Client: The target is toxin YoeB: MKITFVPNGWEDYVYWQTTDRKILKKINQLIDDITRDDPFTGIGKPEPLRHHLSGAWSRRINDEHRLVYLVSDDNLVILSARYHYDP

The starting nanobody, numbered sequentially, is: QVQLQESGGGLVQPGSSLRLSCAASGFTSGEILDAWVRQAPGKGPEWVSSILVENGRTWYATSVKGRFSISRDNPSKTLYLQMNSLRPEDSAVYYCARLILPRGGPPFEYRGQGTQVTVSS

Backbone model:
Amino acid sequence: MKITFVPNGWEDYVYWQTTDRKILKKINQLIDDITRDDPFTGIGKPEPLRHHLSGAWSRRINDEHRLVYLVSDDNLVILSARYHYDP
Amino acid sequence: QVQLQESGGGLVQPGSSLRLSCAASGFTSGEILDAWVRQAPGKGPEWVSSILVENGRTWYATSVKGRFSISRDNPSKTLYLQMNSLRPEDSAVYYCARLILPRGGPPFEYRGQGTQVTVSS
């Protein structure tokens, strides 16, 4: 599976490289799990982002942060890796 | 405030085409992913298609792939859905949605009021 970071997703990823290596390690584990088998089941409680409005999905990094992603045509697109969508 | 207005729906026969539009008004800076979602009576919402704002890359639900085409006019921020070879099962209210990632904050999603598409012989 190809992995694509949009600028915001890359910015968040780089932010964690210098701020908290444990969070970066969790993000890497989530990406590995997404790309290994079924992108929509696995660790981090995968769920559609807010009532399926955009086709994006999220997984929990921790209580405060989510990995937001889209999967299509064997491509994983990382949209965000910081903060979470709050209803 | 941000408002989204869909248009272009109507009553058509099977095999027809329609082009939906979604205009945005208000502040819409920080858009990352735009989408079409549809909802038929008595059913939950169904994702139809998305487009990545930065590079125009597109994704489609299996049920519409090859028949529908999403596009965006970046200067006007207008979102389009070209629907070809329409079937009765495509009948629904179609909503546009915009995913916004504000700098330093959580993402927001906005949805329009919807436009009715009815495909009937």

Consultant: Every structure and binding outcome here is predicted rather than measured.

Client: Round one swaps two binder leucines, with L52I in CDR2 and L99T in CDR3. L52 rests against the target's V6, and L99 against its L49. What happens?

Consultant: Predicted binding is weaker, so the starting design remains the reference, the best so far on which new swaps are made. No reliable pose emerges. Both replacements branch close to the backbone and may fit these hydrophobic spots poorly, but either could be responsible.

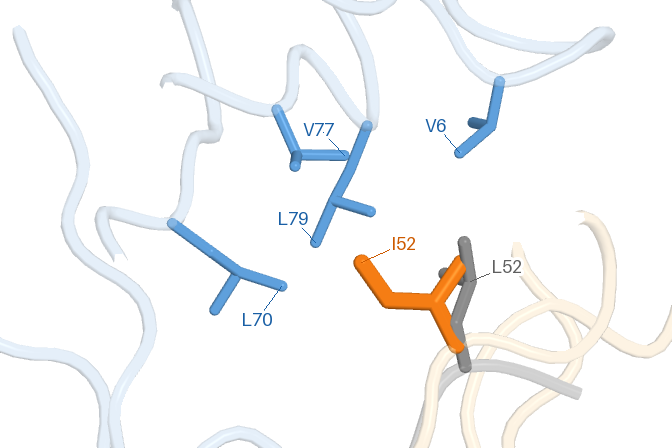
L52I near target V6, L70, V77 and L79, with the old side chain gray, the new one orange and target residues blue. These views use one predicted model apiece and draw its polar contacts as dashes; the description keeps to bonds found in a majority of the models.

Client: What about A35S in CDR1 with G104I in CDR3? A35 touches YoeB's S54, and the G104 backbone hydrogen-bonds to its Y83.

Consultant: The pair weakens predicted binding and leaves the pose uncertain. Isoleucine may restrict a turn that glycine allows, or serine's hydroxyl may lack a partner.

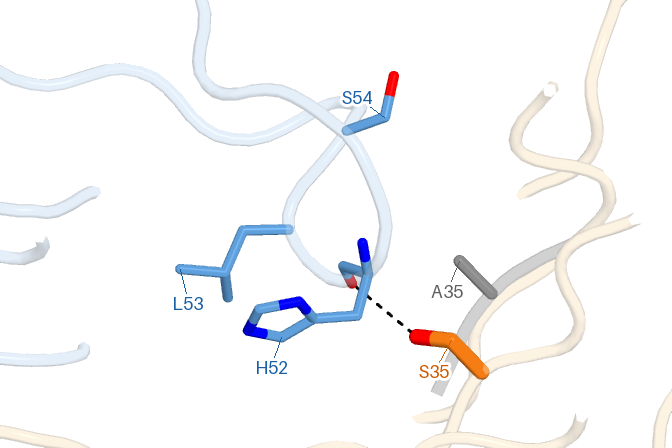
A35S beside target H52, L53 and S54.

Client: Round three tries E54Y and L99S. The binder's E54 lies against target P7, and L99 against target L49.

Consultant: Predicted binding is about the same, and the reference stays. In a shifted pose, Y54 meets YoeB's V6, while S99 touches its L53 and hydrogen-bonds to its H52 backbone. Binder L33 gains a contact as A35 and V37 lose theirs, so gains and losses may cancel.

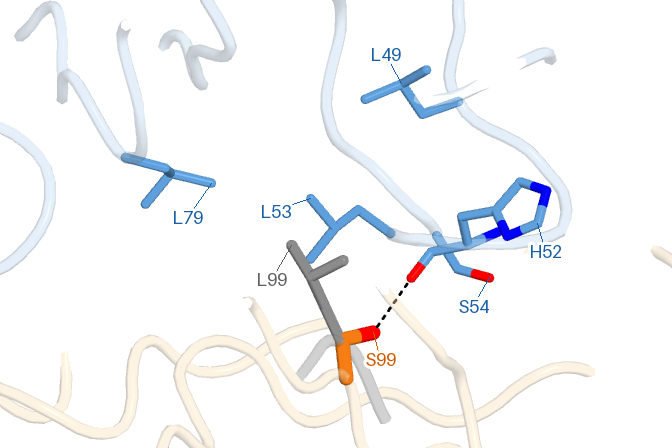
L99S among target L49, H52, L53, S54 and L79.

Client: How do L101F and F108K in CDR3 fare? L101 sits against the target's N8 and S80, while F108 only grazes its Y85.

Consultant: Predicted binding is much stronger, and this becomes the reference. F101 keeps both contacts and also reaches YoeB's L79, while K108 still just grazes Y85. Binder E31 picks up target P7 and the N8 backbone, although binder S50 and G104 lose hydrogen bonds. The larger ring plausibly covers this patch better, but its effect cannot be separated from the lysine's.

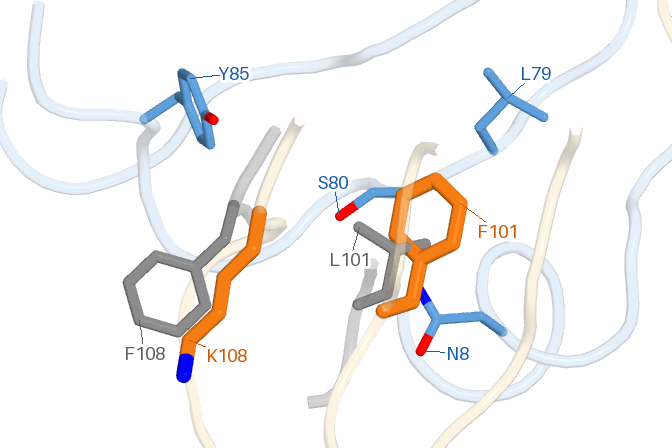
L101F and F108K with target N8, L79, S80 and Y85.

Client: Round five changes CDR2 with S50M, L52G and E54F. L52 contacts YoeB's V6, whereas S50 merely brushes its S54 and L70, and E54 its P7.

Consultant: This gives stronger predicted binding, and all three swaps join the reference. The pose shifts, with M50 settling on target L70 and neither G52 nor F54 holding a steady contact. Binder L33 takes over target V6, and framework P45 meets target S54, though binder E31 nears the like-charged target E11. Methionine may supply hydrophobic reach while glycine makes room for the shift.

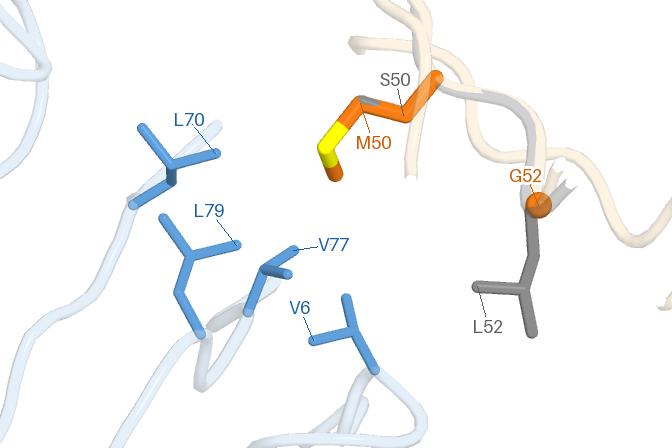
S50M and L52G near target V6, L70, V77 and L79, with the old binder overlaid on the new pose.

Client: Next come E31L and F101L. E31 leans on the target's P7 near its E11, and F101 on its N8.

Consultant: Predicted binding is much weaker, with no dependable pose. Any relief of charge repulsion is apparently outweighed, perhaps by losing the aromatic ring or glutamate's fit against the proline.

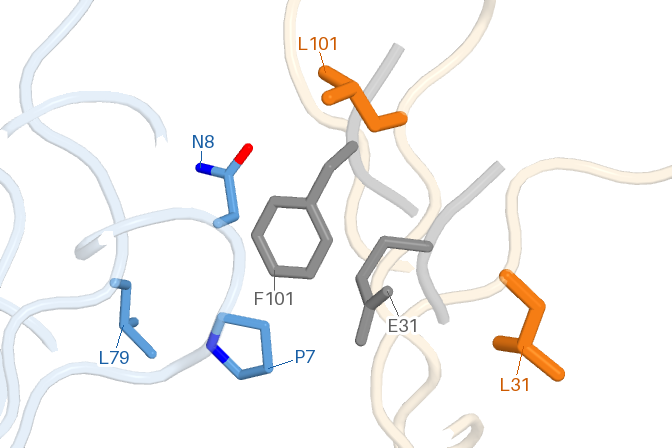
F101L and E31L near target P7, N8 and L79, with the variant overlaid on the earlier pose.

Client: And M50S with R57E? M50 contacts YoeB's L70, while R57 in CDR2 has no steady partner.

Consultant: Together they make predicted binding far weaker. The pose moves, with S50 hydrogen-bonding to the target's S54 backbone and E57 to its N75. Binder L33 leaves target V6, and P45 leaves target S54. The new polar bonds seem a poor trade for the lost packing.

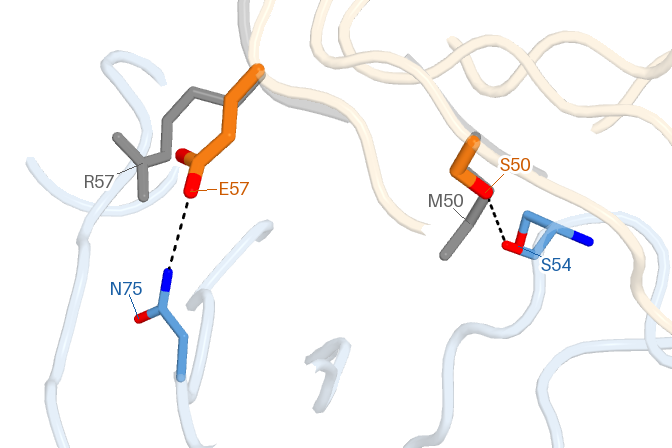
M50S and R57E near target S54 and N75, with the old binder overlaid on the new pose.

Client: Round eight pairs G52L with R57E. Neither old residue steadily touches the target.

Consultant: Predicted binding is again much weaker. L52 reaches YoeB's V6 and V77, and E57 bonds to its N75, but the pose shifts and the same L33 and P45 contacts disappear. Leucine may displace binder L33, though the charge reversal could also be responsible.

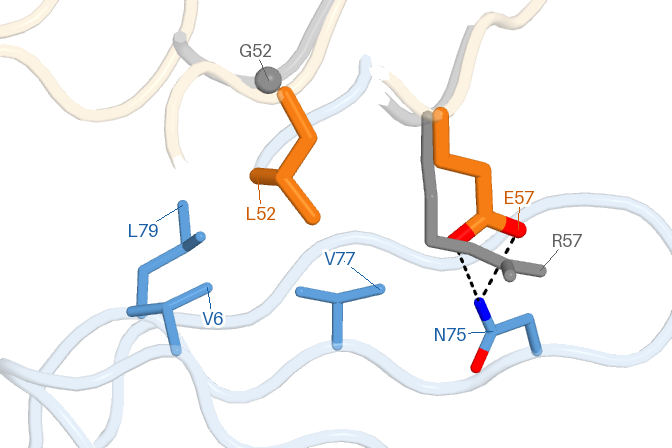
G52L and R57E near target V6, N75, V77 and L79, with the old binder overlaid on the new pose.

Client: What if M50S and R57E come with G105A? M50 rests on target L70, R57 has no stable contact, and G105 skims target Y83.

Consultant: The result is much weaker predicted binding. All three new residues make only glancing contact: S50 with YoeB's S54 and L70, E57 with its T4, and A105 with its Y83. The shifted pose gains a salt bridge from binder K65 to target D73, which apparently cannot replace the lost packing.

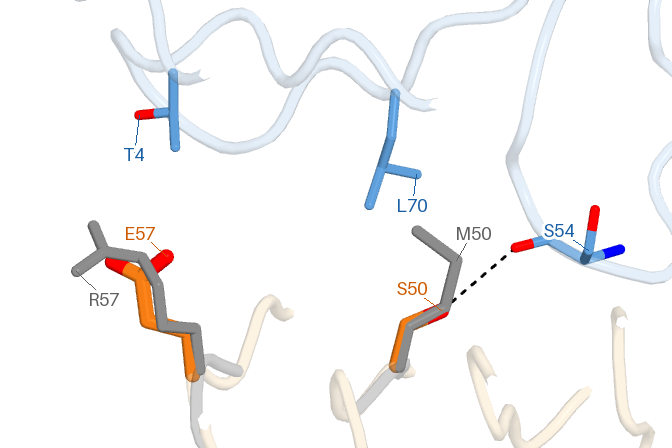
M50S and R57E near target T4, S54 and L70, with the old binder overlaid on the new pose.

Client: Round ten combines M50S, P106N and P107V. M50 touches the target's L70, P106 lies along its Y83, H84 and Y85, and P107 meets its S80 while making a backbone hydrogen bond to Y85.

Consultant: Binding is predicted to be far weaker, and the binder cannot be placed with confidence. The prolines may hold CDR3 in shape against that aromatic stretch, though losing methionine clouds the comparison.

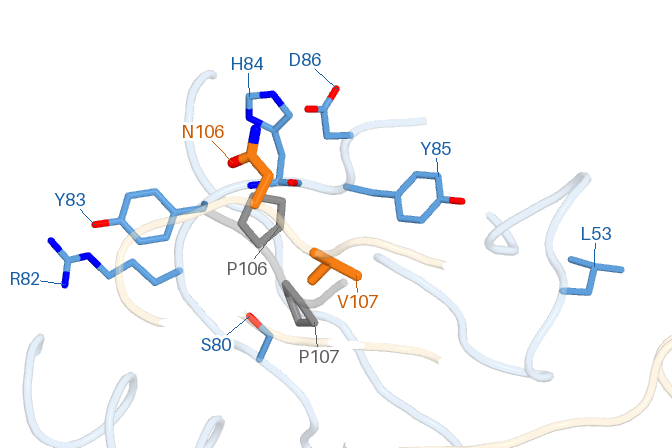
P107V and P106N with target L53, S80, R82, Y83, H84, Y85 and D86.

Client: How about G104I, P106I and E109L? G104 brushes YoeB's Y83 and P106 covers its aromatic stretch. E109 lies against its L53, with backbone-mediated hydrogen bonds to H52 and L53.

Consultant: Predicted binding comes out much weaker, without a trustworthy pose. Bulky isoleucines may distort the loop, and a leucine side chain cannot hydrogen-bond as glutamate does.

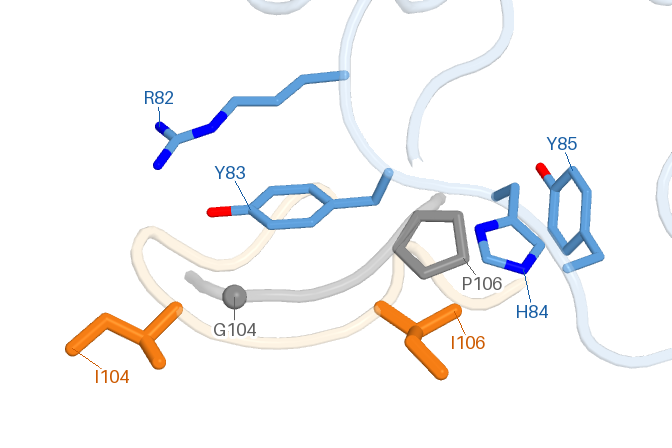
P106I and G104I near target R82, Y83, H84 and Y85, with the variant overlaid on the earlier pose.

Client: Round twelve brings L99M, G105E and K108I. L99 nestles against target L53 and L79, G105 skims target Y83, and K108 has no steady partner.

Consultant: Here too, predicted binding is far weaker. The pose is unresolved, so contacts offer no explanation. Leucine's shape or glycine's flexibility might be missed.

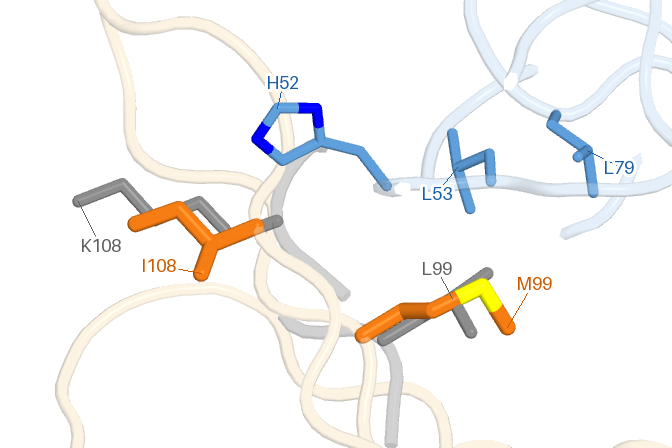
L99M and K108I with target H52, L53 and L79.

Client: What do P106N and E109D do? P106 contacts YoeB's Y83 through Y85, and E109 holds its H52 and L53.

Consultant: They weaken predicted binding, and the binder adopts a different pose. N106 hydrogen-bonds to target R66. D109 touches the target's L49, H51 and S54, bonding to S54 and the H51 backbone. Keeping the negative charge does not preserve the arrangement, perhaps because aspartate is shorter or because the proline is gone.

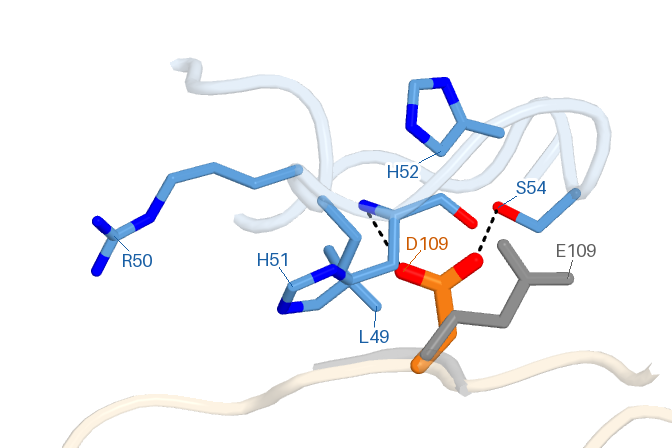
E109D near target L49, R50, H51, H52 and S54, with the old binder overlaid on the new pose.

Client: Round fourteen has V53G, P106N and K108S. Of the old residues, only P106 steadily touches the target, along that aromatic stretch.

Consultant: Predicted binding is much weaker. N106 keeps YoeB's H84 and bonds to its D86, but no longer lies against either tyrosine. As the pose shifts, binder E31, M50 and T62 lose contacts too. Proline's packing may matter, although the other swaps could alter loop shape.

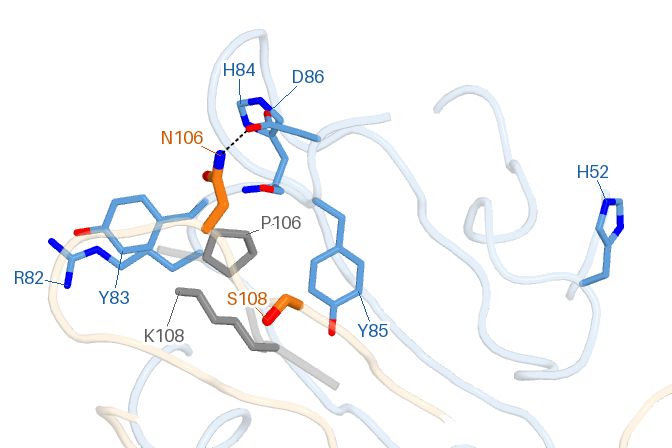
P106N and K108S with target H52, R82, Y83, H84, Y85 and D86.

Client: And E31A, W59V and K108N? E31 touches target P7, W59 spans target S72 and V77 and hydrogen-bonds to N75, and K108 lacks a stable contact.

Consultant: That set leaves predicted binding far weaker. A31 has no steady partner, V59 touches only YoeB's N75, and N108 just grazes its H52. Valine probably cannot replace tryptophan's broad surface and hydrogen-bond donor, and trimming E31 may add to the loss.

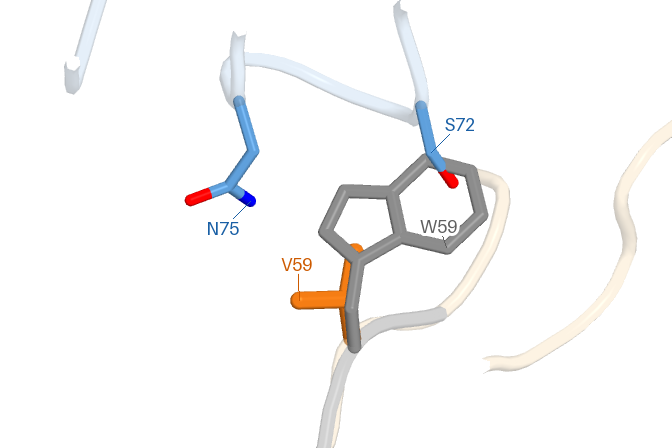
W59V near target S72 and N75, with the old binder overlaid on the new pose.

Client: Round sixteen tries G52L and P107L. G52 has no steady contact, while P107 meets the target's S80 and bonds through its backbone to Y85.

Consultant: Much weaker binding is predicted. In a shifted pose, L52 only brushes YoeB's T4 and V6, and L107 rests on its Y85 without the hydrogen bond or the S80 contact. Extra bulk at either position may unseat the binder.

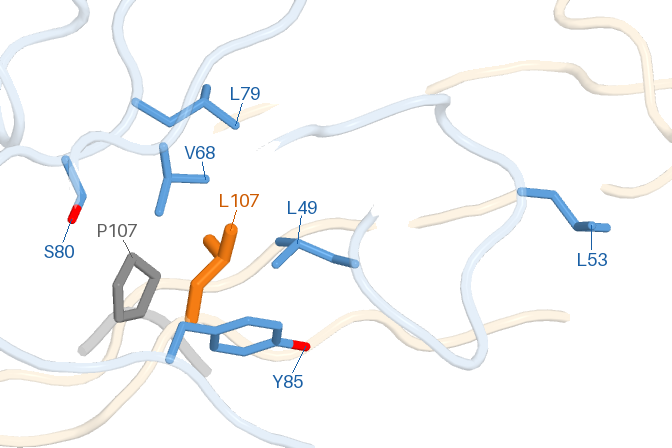
P107L among target L49, L53, V68, L79, S80 and Y85.

Client: What about R57E with G105A? R57 has no steady partner, and G105 lightly touches target Y83.

Consultant: Predicted binding is far weaker, even with M50 retained. E57 grazes YoeB's T4 and A105 its Y83, which explains little. The pose shifts, and framework P45 and W47 lose their contacts with target G55 and L53 respectively, suggesting an indirect effect of charge or loop shape.

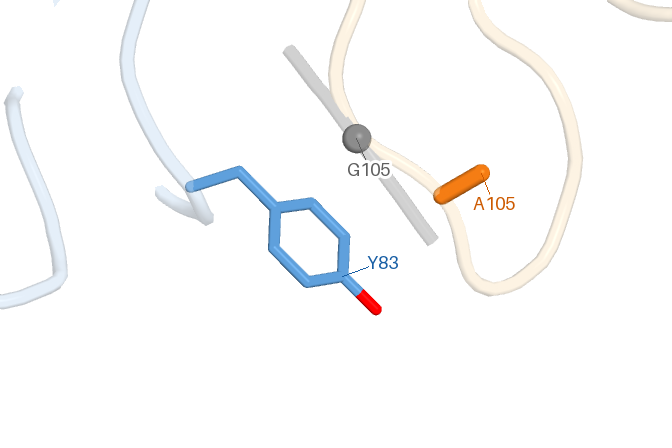
G105A beside target Y83.

Client: Which design is best overall?

Consultant: The one from round five, carrying S50M, L52G, E54F, L101F and F108K. Its predicted binding is much stronger than the starting design's, and its interface is modelled with moderate confidence. Its sequence is: QVQLQESGGGLVQPGSSLRLSCAASGFTSGEILDAWVRQAPGKGPEWVSMIGVFNGRTWYATSVKGRFSISRDNPSKTLYLQMNSLRPEDSAVYYCARLIFPRGGPPKEYRGQGTQVTVSS

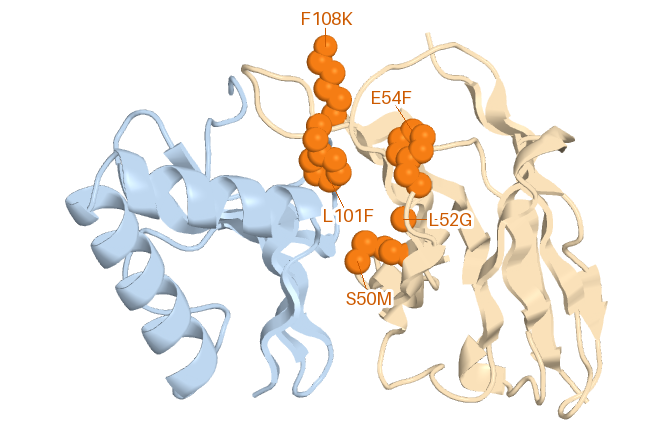
The final complex, with the target pale blue, the binder pale orange and side chains changed from the start as orange spheres.

Client: So what does this target want from a binder?

Consultant: The predictions favor hydrophobic and aromatic side chains across YoeB's strands and neighboring residues: M50 and W47 on its L70, W59 on its S72 and V77, L99 on its L53 and L79, L33 on its V6, and F101 on its N8. They also favor prolines at binder positions 106 and 107 along the target's aromatic stretch, with E109 and framework R111 hydrogen-bonding to its H52 to S54 loop.

They lean against putting bulk back at binder position 52, replacing glycines 104 and 105, shrinking 50, 59 or 101, and reversing the charge at 57. Because the swaps come in groups, each of these preferences is an inference. Above all, the predictions favor preserving this packing over trading it for new hydrogen bonds or salt bridges.